# A minibinder along the strand edge of RimP

A phenylalanine on an exposed β-strand marked this site on ribosome maturation factor RimP from Mycoplasmopsis californica. Beside the strand lay a largely hydrophobic groove, walled by helices.

Target: MLVQLFVIFKGVILNWTAFLKEKFGDVIIEAKESKTDGLFILDITVKYTNLDDIKTITEEINSQVDEKLFEPFDFVSIHSPGTKIDIAINDLDEYIGTDLLIKTHKNEYKTNEFKVKLLSVGDEEITCQWNQKGNIRKINLTKSNISSIKKYFKF

Starting binder: SEERAASKFFLFYPADSPNPLDAMLEWLRSRLPEKFAGKSREEIVEALRKALAEAKASGIRDQEKLRERIVELVSEFLDQQ

In silico complex, binder last:
């Protein structure tokens, strides 16, 4: 049997990654089904990192895939891959001006998770712009207290 | 079987997110910041579920118009709670 026959059974896609890669090539990194809070979501990761290219591939998927195949899902999500999951603290100078998700070992400002924009990198602290529930602040986070740093895109 | 005039909403964005529902909720919060005040996650998700179902039945095929319609419907359903 052909590989395509194993990925489609009775109008249901069994392997979305294989199905989409066959139609669109290596622009598709991964496609997986997700159920969260009672919603069924098709979650597609594509190689593009800019909005215009992601919009274009979204339109191609919408036009070239039979919409009946999307029926099981409440919506389809199409997005860039993550950059490196973790950013080393010694590499932070390269990320000045970017949005980061920073987790800390011990609480600072009564929390240990920060969605921030990196403003500057000092010897012992970094300075970030933090939206604390609508309150925009400049804060300092202690480098030795940082447990992880990931690139974060606000959409 | 009967034909359905269904539209499928595509959320697209230039970032990775821990999960796609959180990305959808952040997108909606950016459009409706005042409507989310005082609402639980369950209330927002229920409004979203209703909005997605109604938008799907609407026959709107243009994704930009569908996007605007979903925001409008979520706002309306949050007001009805």
């Amino acid at each position: 049997m052909l590989v395509q026959l194993f990925v489609i059974f009775k109008g249901v896609i069994l392997n979305w990654t294989a199905f989409l890669k066959e139609k669109f090539g290596d622009v598709i990194i991964e496609a997986k089904e997700s159920k969260t809070d009672g919603l069924f979501i098709l979650d597609i990761t594509v190689k593009y990192t800019n909005l215009d290219d992601i919009k274009t591939i979204t339109e191609e998927i919408n036009s070239q895939v039979d919409e009946k195949l999307f029926e099981p899902f409440d919506f389809v999500s199409i997005h860039s891959p993550g950059t490196k999951i973790d950013i080393a603290i010694n590499d932070l100078d390269e990320y000045i001006g970017t949005d980061l998700l920073i987790k800390t070992h011990k609480n600072e400002y009564k929390t240990n998770e920060f969605k921030v924009k990196l403003l500057s990198v000092g010897d012992e602290e970094i300075t970030c712009q933090w939206n604390q529930k609508g309150n925009i602040r400049k804060i300092n986070l202690t480098k030795s207290n940082i447990s992880s740093i990931k690139k974060y895109f606000k959409f | 079987s009967e034909e359905r005039a269904a539209s499928k909403f595509f959320l697209f964005y230039p970032a990775d997110s821990p999960n796609p529902l959180d990305a959808m909720l952040e997108w909606l919060r950016s459009r409706l910041p005042e409507k989310f005040a005082g609402k639980s996650r369950e209330e927002i998700v229920e409004a979203l579920r209703k909005a997605l179902a109604e938008a799907k039945a609407s026959g709107i095929r243009d994704q930009e118009k569908l996007r605007e319609r979903i925001v409008e419907l979520v706002s309306e359903f949050l007001d009805q709670q």

The structures were predictions, and every effect on binding was judged from a model's assessment of the interface, never measured. Each mutant was compared with the template, the best design up to then. Replaced residues are always the binder's, and the partners they touch are the target's.

## The strand edge and its flanks

The first mutant combined F9Y and L21Y. F9 had lain against target F75 and paired its backbone with V76, while L21 touched T36, D37 and L39. Predicted binding was weaker. Y21 added a hydrogen bond to D37, but the binder moved and its F10 lost T58 and N62, perhaps outweighing that gain.

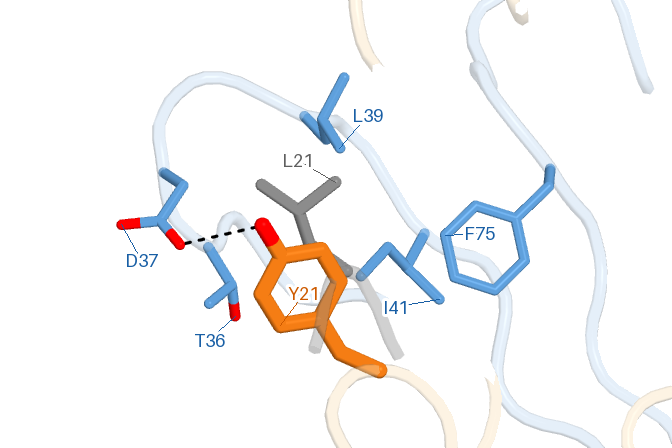
L21Y near target D37, L39 and F75, with the old side chain gray, the new one orange and target residues blue. In every panel, a dashed line is a polar contact in that particular model; a bond that most other predictions lack is treated as absent in the text.

Y13L and R49A replaced a tyrosine hydrogen-bonded to target S77, I78 and S80, and an arginine that reached D37 and L39. This mutant was predicted to bind worse. Both new residues only grazed the target, and the vanished hydrogen bonds were a likely cause.

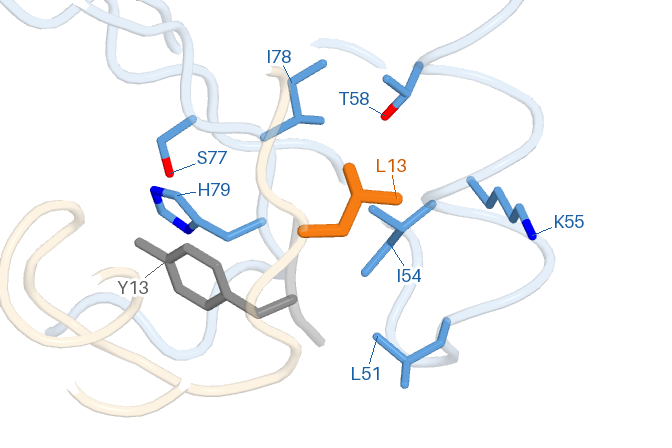
Y13L near target S77, I78 and H79.

V45I and K56I altered a contact with target L39 and a salt bridge to E71. Predicted binding was essentially unchanged. I45 met D37 and I56 had no steady partner, so the bridge seemed dispensable here.

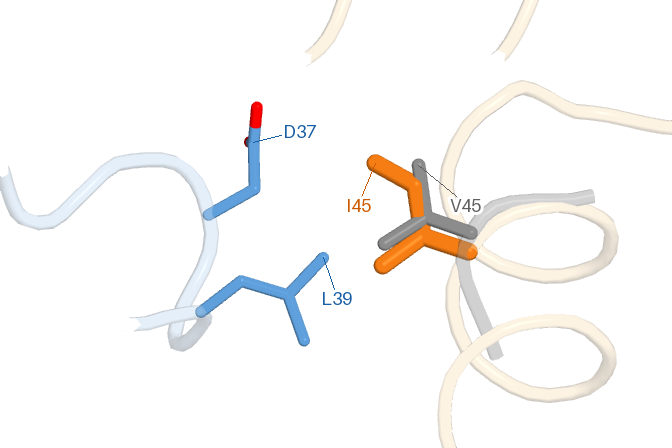
V45I beside target D37 and L39.

F12E came with D16L. F12 had nestled among target L51, I54, K55, T58 and I78, and D16 against P81 and G82. The mutant was predicted to bind about as well as the template. E12 kept I54 and T58, and L16 lost contact; the structure did not explain this tolerance.

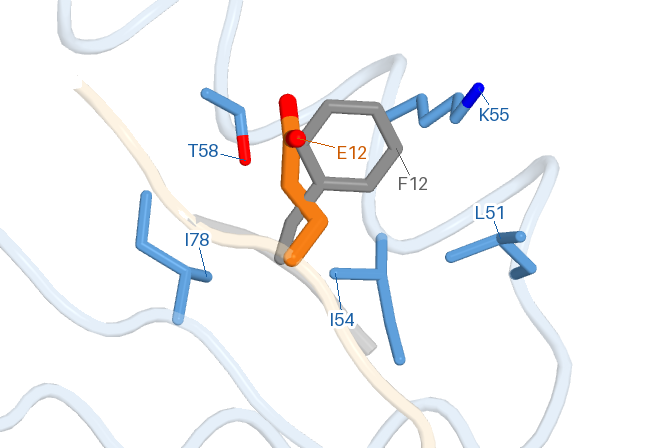
F12E among target L51, I54, K55, T58 and I78.

K8E and P20E replaced a lysine against target F70 and F73 and a proline against I41 and D43. They were predicted to destabilize the complex greatly. The binder shifted and E8 made only glancing contacts. E20 hydrogen-bonded to S77 but sat close to D43, and with E8 near E67, repulsion was plausible at both sites.

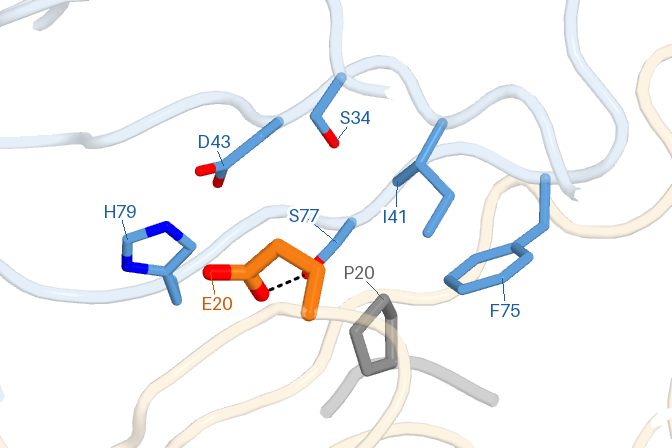
P20E near target I41, D43 and S77.

K8R and F9T changed that same lysine and the phenylalanine against target F75. Predicted binding was stronger, and this mutant became the template. R8 hydrogen-bonded to N62 and the V65 backbone and lay against E67, while T9 kept F75 and the V76 pairing. Arginine's branched polar tip probably suited this rim, though neither replacement was tested alone.

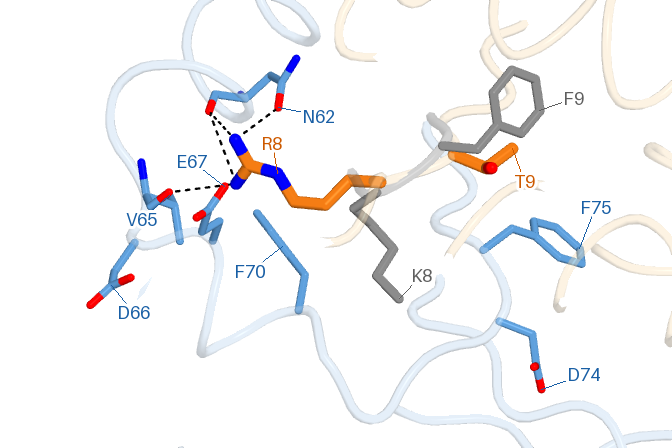
K8R and F9T near target N62, V65, E67, F70 and F75.

D16L returned with K56F. D16 had touched target G82, and K56 had bonded to E71 and F73. The mutant was predicted to bind far worse. L16 had no lasting contact, F56 merely brushed D74, and the displaced binder lost R8's hold on N62. Since D16L and K56I had been tolerated in the earlier template, the bulky ring was one suspect.

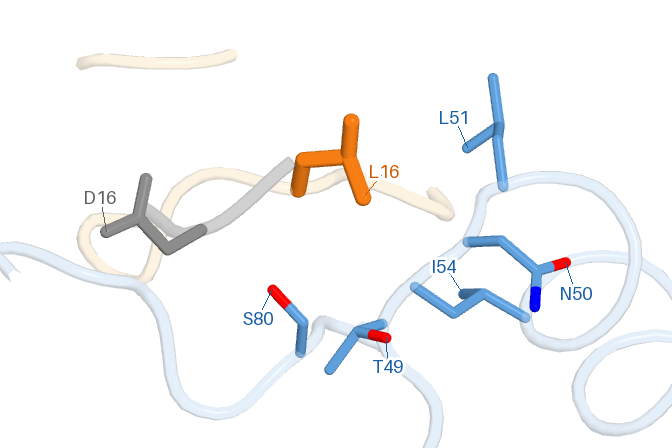
D16L near target N50, L51 and S80, with the old binder laid onto the new pose.

## The groove beside the strand

L11E and V45I replaced a leucine backbone-paired with target V76 and I78 and a valine skimming D37 and L39. Predicted binding was much weaker. I45 settled against D37 and L39, but E11 lost the pairing as the binder moved. V45I had appeared in a neutral mutant, pointing to charge on this greasy strand as the likelier problem.

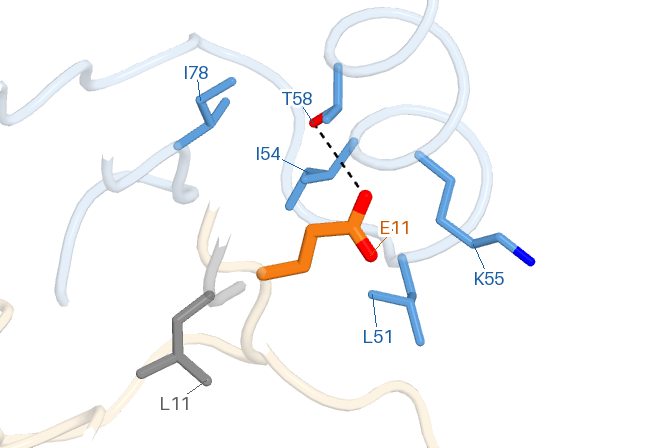
L11E near target I54, T58 and I78, with the old binder laid onto the new pose.

F10K and Y13M removed the ring lodged among target T58, N62, F70, V76 and I78, and the tyrosine bonded to S77, I78 and S80. The pair was predicted to destabilize the complex. The strand slid, taking K10 to F70 and F73 and pairing M13 with V76 and I78. Lysine probably suited the groove poorly.

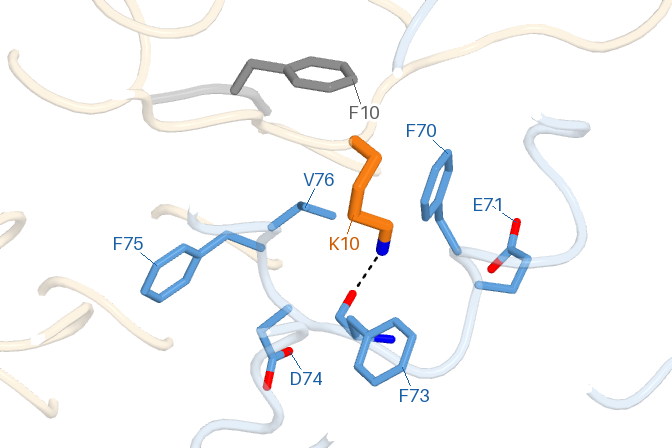
F10K near target F70, F73 and V76, with the old binder laid onto the new pose.

T9L and F10Y altered the threonine against target F75 and that same groove-filling ring. Predicted binding weakened. L9 lost F75, while Y10 hydrogen-bonded to N62 but gave up F70 and I78. Binder R8 lost N62, so the new hydroxyl may have competed with it.

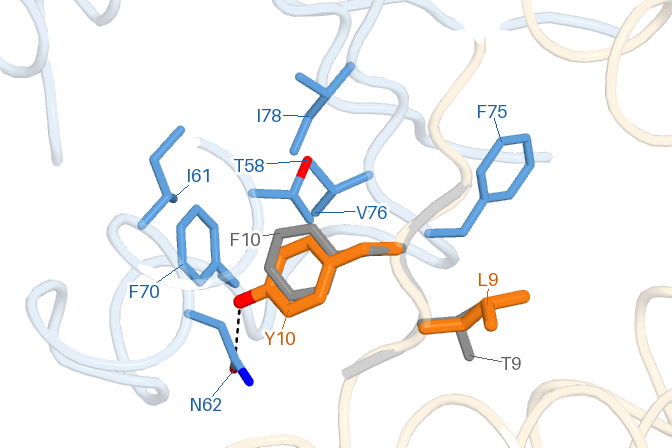
F10Y and T9L near target T58, N62, F70 and F75.

T9I was joined by P14I, whose proline had touched target N50, L51 and F153. Predicted binding hardly changed. The binder shifted, I9 spread from F70 to V76, and I14 made a backbone hydrogen bond to I78. Binder R8 lost its bonds to the N62 and V65 backbones, possibly offsetting those gains.

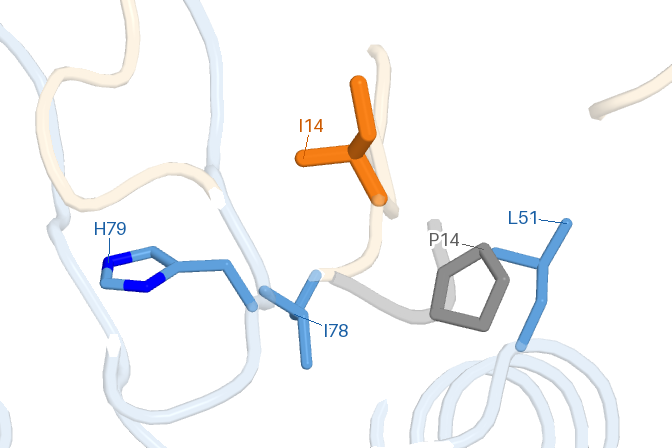
P14I near target L51, I78 and H79, with the old binder laid onto the new pose.

## The loops and the strand register

S17G and R49K replaced a serine with no steady partner and an arginine against target L39. This mutant was predicted to bind better and became the template. G17 brushed T83 and K49 kept L39, which explained little. However, the strand slipped by one residue: binder F10 now paired with V76, and T9 hydrogen-bonded to the F70 backbone. Glycine's flexibility may have eased the move.

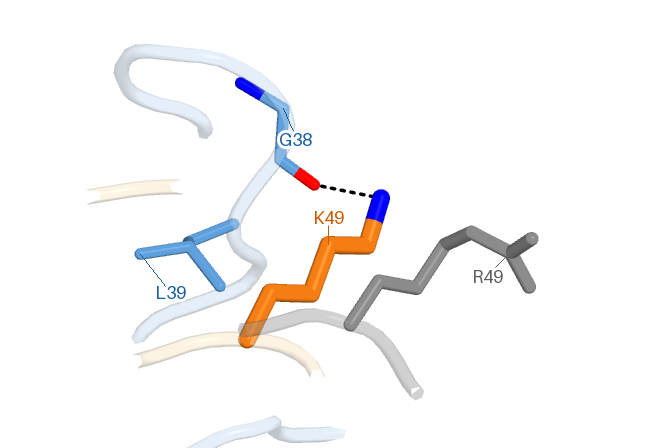
R49K beside target G38 and L39.

T9A and R29L removed that threonine, which also touched target F75, and an arginine against F153. Predicted binding was weaker. A9 retained only F70, without the hydrogen bond, and L29 lost contact; either loss could have mattered.

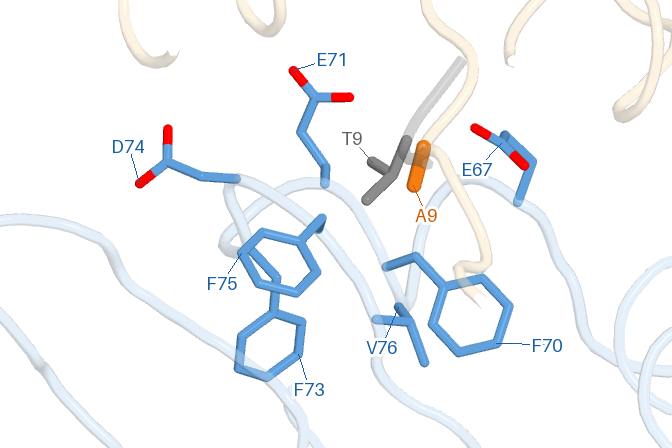
T9A near target F70, F73 and F75.

T9P changed the threonine again, alongside E43Q, which had no steady target partner. The mutant was predicted to bind worse. Q43 stayed out of contact, and P9, like alanine, kept F70 but lost F75 and the hydrogen bond. Together these mutants suggested that threonine suited this register.

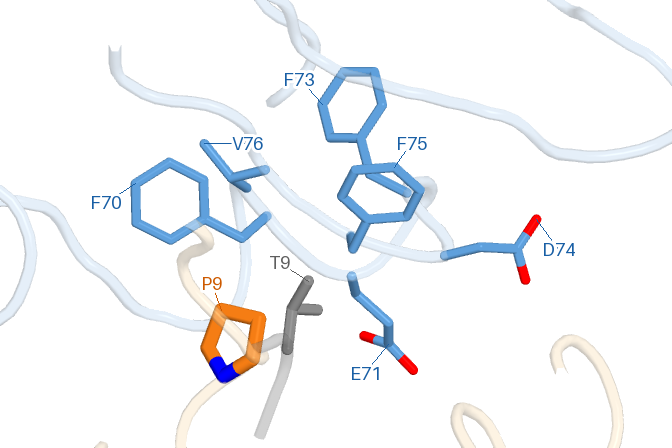
T9P near target F70, F73 and F75.

F12E returned with E26Y. F12 now lay against target F75 and paired with V76 and I78, while E26 touched F153. This time the replacements were predicted to destabilize the complex. Y26 kept F153, but E12 faced I54 and T58 as the strand slid back. Position 12's new role may explain the contrast with the earlier F12E mutant.

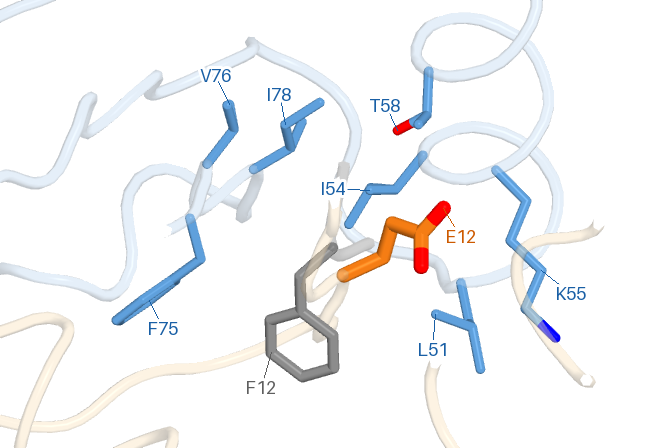
F12E near target I54, T58, F75 and V76.

L21M and K39Q altered a leucine against target T36, D37 and L39 and a lysine grazing F155. Predicted binding stayed about level. Q39 made no steady contact, and M21 kept T36 and L39, apparently an adequate hydrophobic substitute.

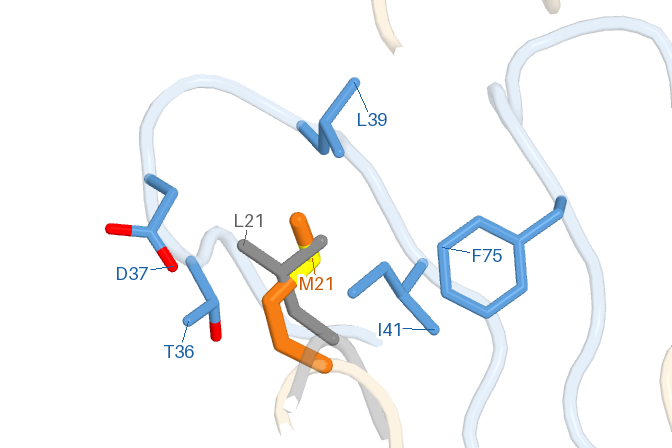
L21M near target T36, D37 and L39.

F12L and E26Q revisited the ring against target F75 and the glutamate against F153. Predicted binding was far weaker. L12 lost the backbone pairing and only skimmed T58, V76 and I78, while Q26 lost contact. Hydrophobicity alone seemed insufficient at position 12, though E26Q may have contributed.

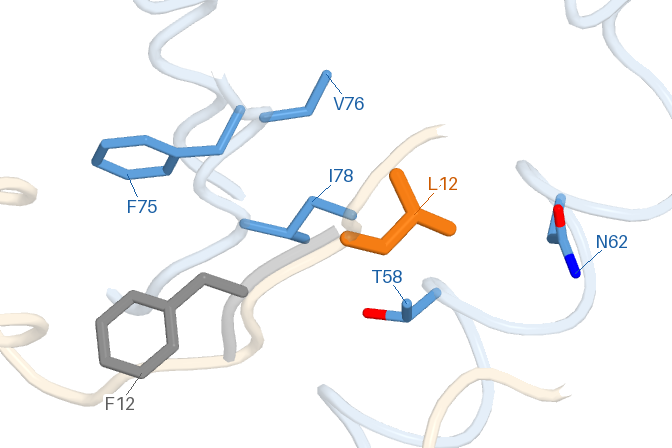
F12L near target T58, F75, V76 and I78.

G17Y and M24V replaced the glycine near target T83 and a methionine against F75. The mutant was predicted to bind worse. Y17 reached I85 and V24 kept F75, but the strand reverted to its earlier register, a possible source of the loss.

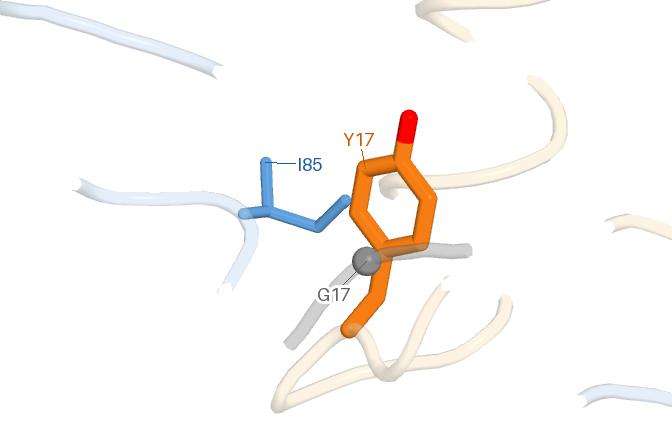
G17Y beside target I85, with the old binder laid onto the new pose.

P14S and G17L changed a proline against target L51 and that same glycine. They were predicted to stabilize the complex, and the mutant became the template. L17 only grazed H79, showing that glycine was not required, while S14 hydrogen-bonded to the I78 backbone. Serine has the amide hydrogen that proline lacks, which probably extended the pairing, although P14I had made such a bond in a neutral mutant.

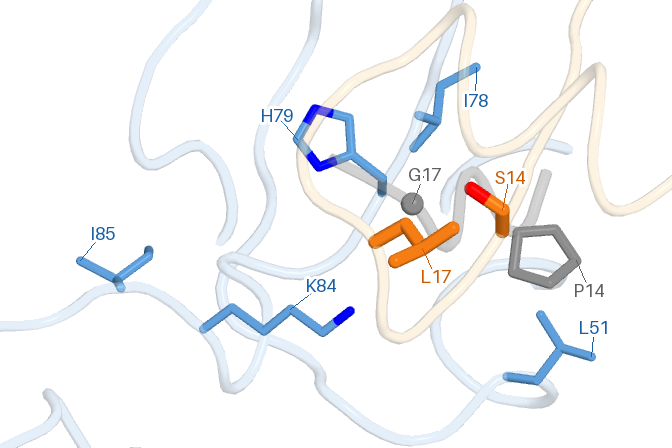
P14S and G17L near target L51, I78 and H79.

## The whole interface

That last mutant was the best overall. It carried K8R, F9T, P14S, S17L and R49K, had a confidently modelled interface, and was predicted to bind far better than the start.

Final binder: SEERAASRTFLFYSADLPNPLDAMLEWLRSRLPEKFAGKSREEIVEALKKALAEAKASGIRDQEKLRERIVELVSEFLDQQ

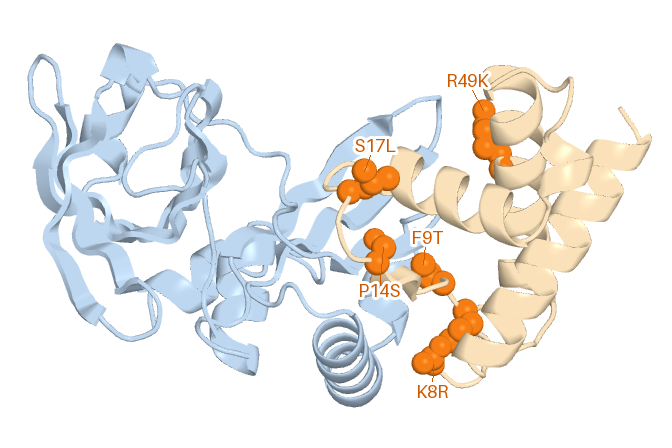
The final complex, with the target pale blue, the binder pale orange and side chains differing from the start as orange spheres.

The predictions favored a binder strand paired with target V76 and I78, finally through F10, F12 and S14, with an aromatic residue at 12 and a free backbone amide at 14. The groove around target T58, F70 and I78 took a hydrophobic side chain, first F10 and finally L11, with Y13 covering L51 and K55. At the rim, the models favored arginine at 8 for target N62 and E67, and threonine at 9 for F70. Nonpolar binder P20, M24 and L52 covered target F75, and leucine or methionine at 21 suited L39.

The predictions argued against acidic residues facing target D43 or E67, charges at binder positions 10 and 11, and replacements that broke the backbone pairing. Because replacements came in pairs and the strand could slide, each preference remained an inference, tied to the register in which it was seen.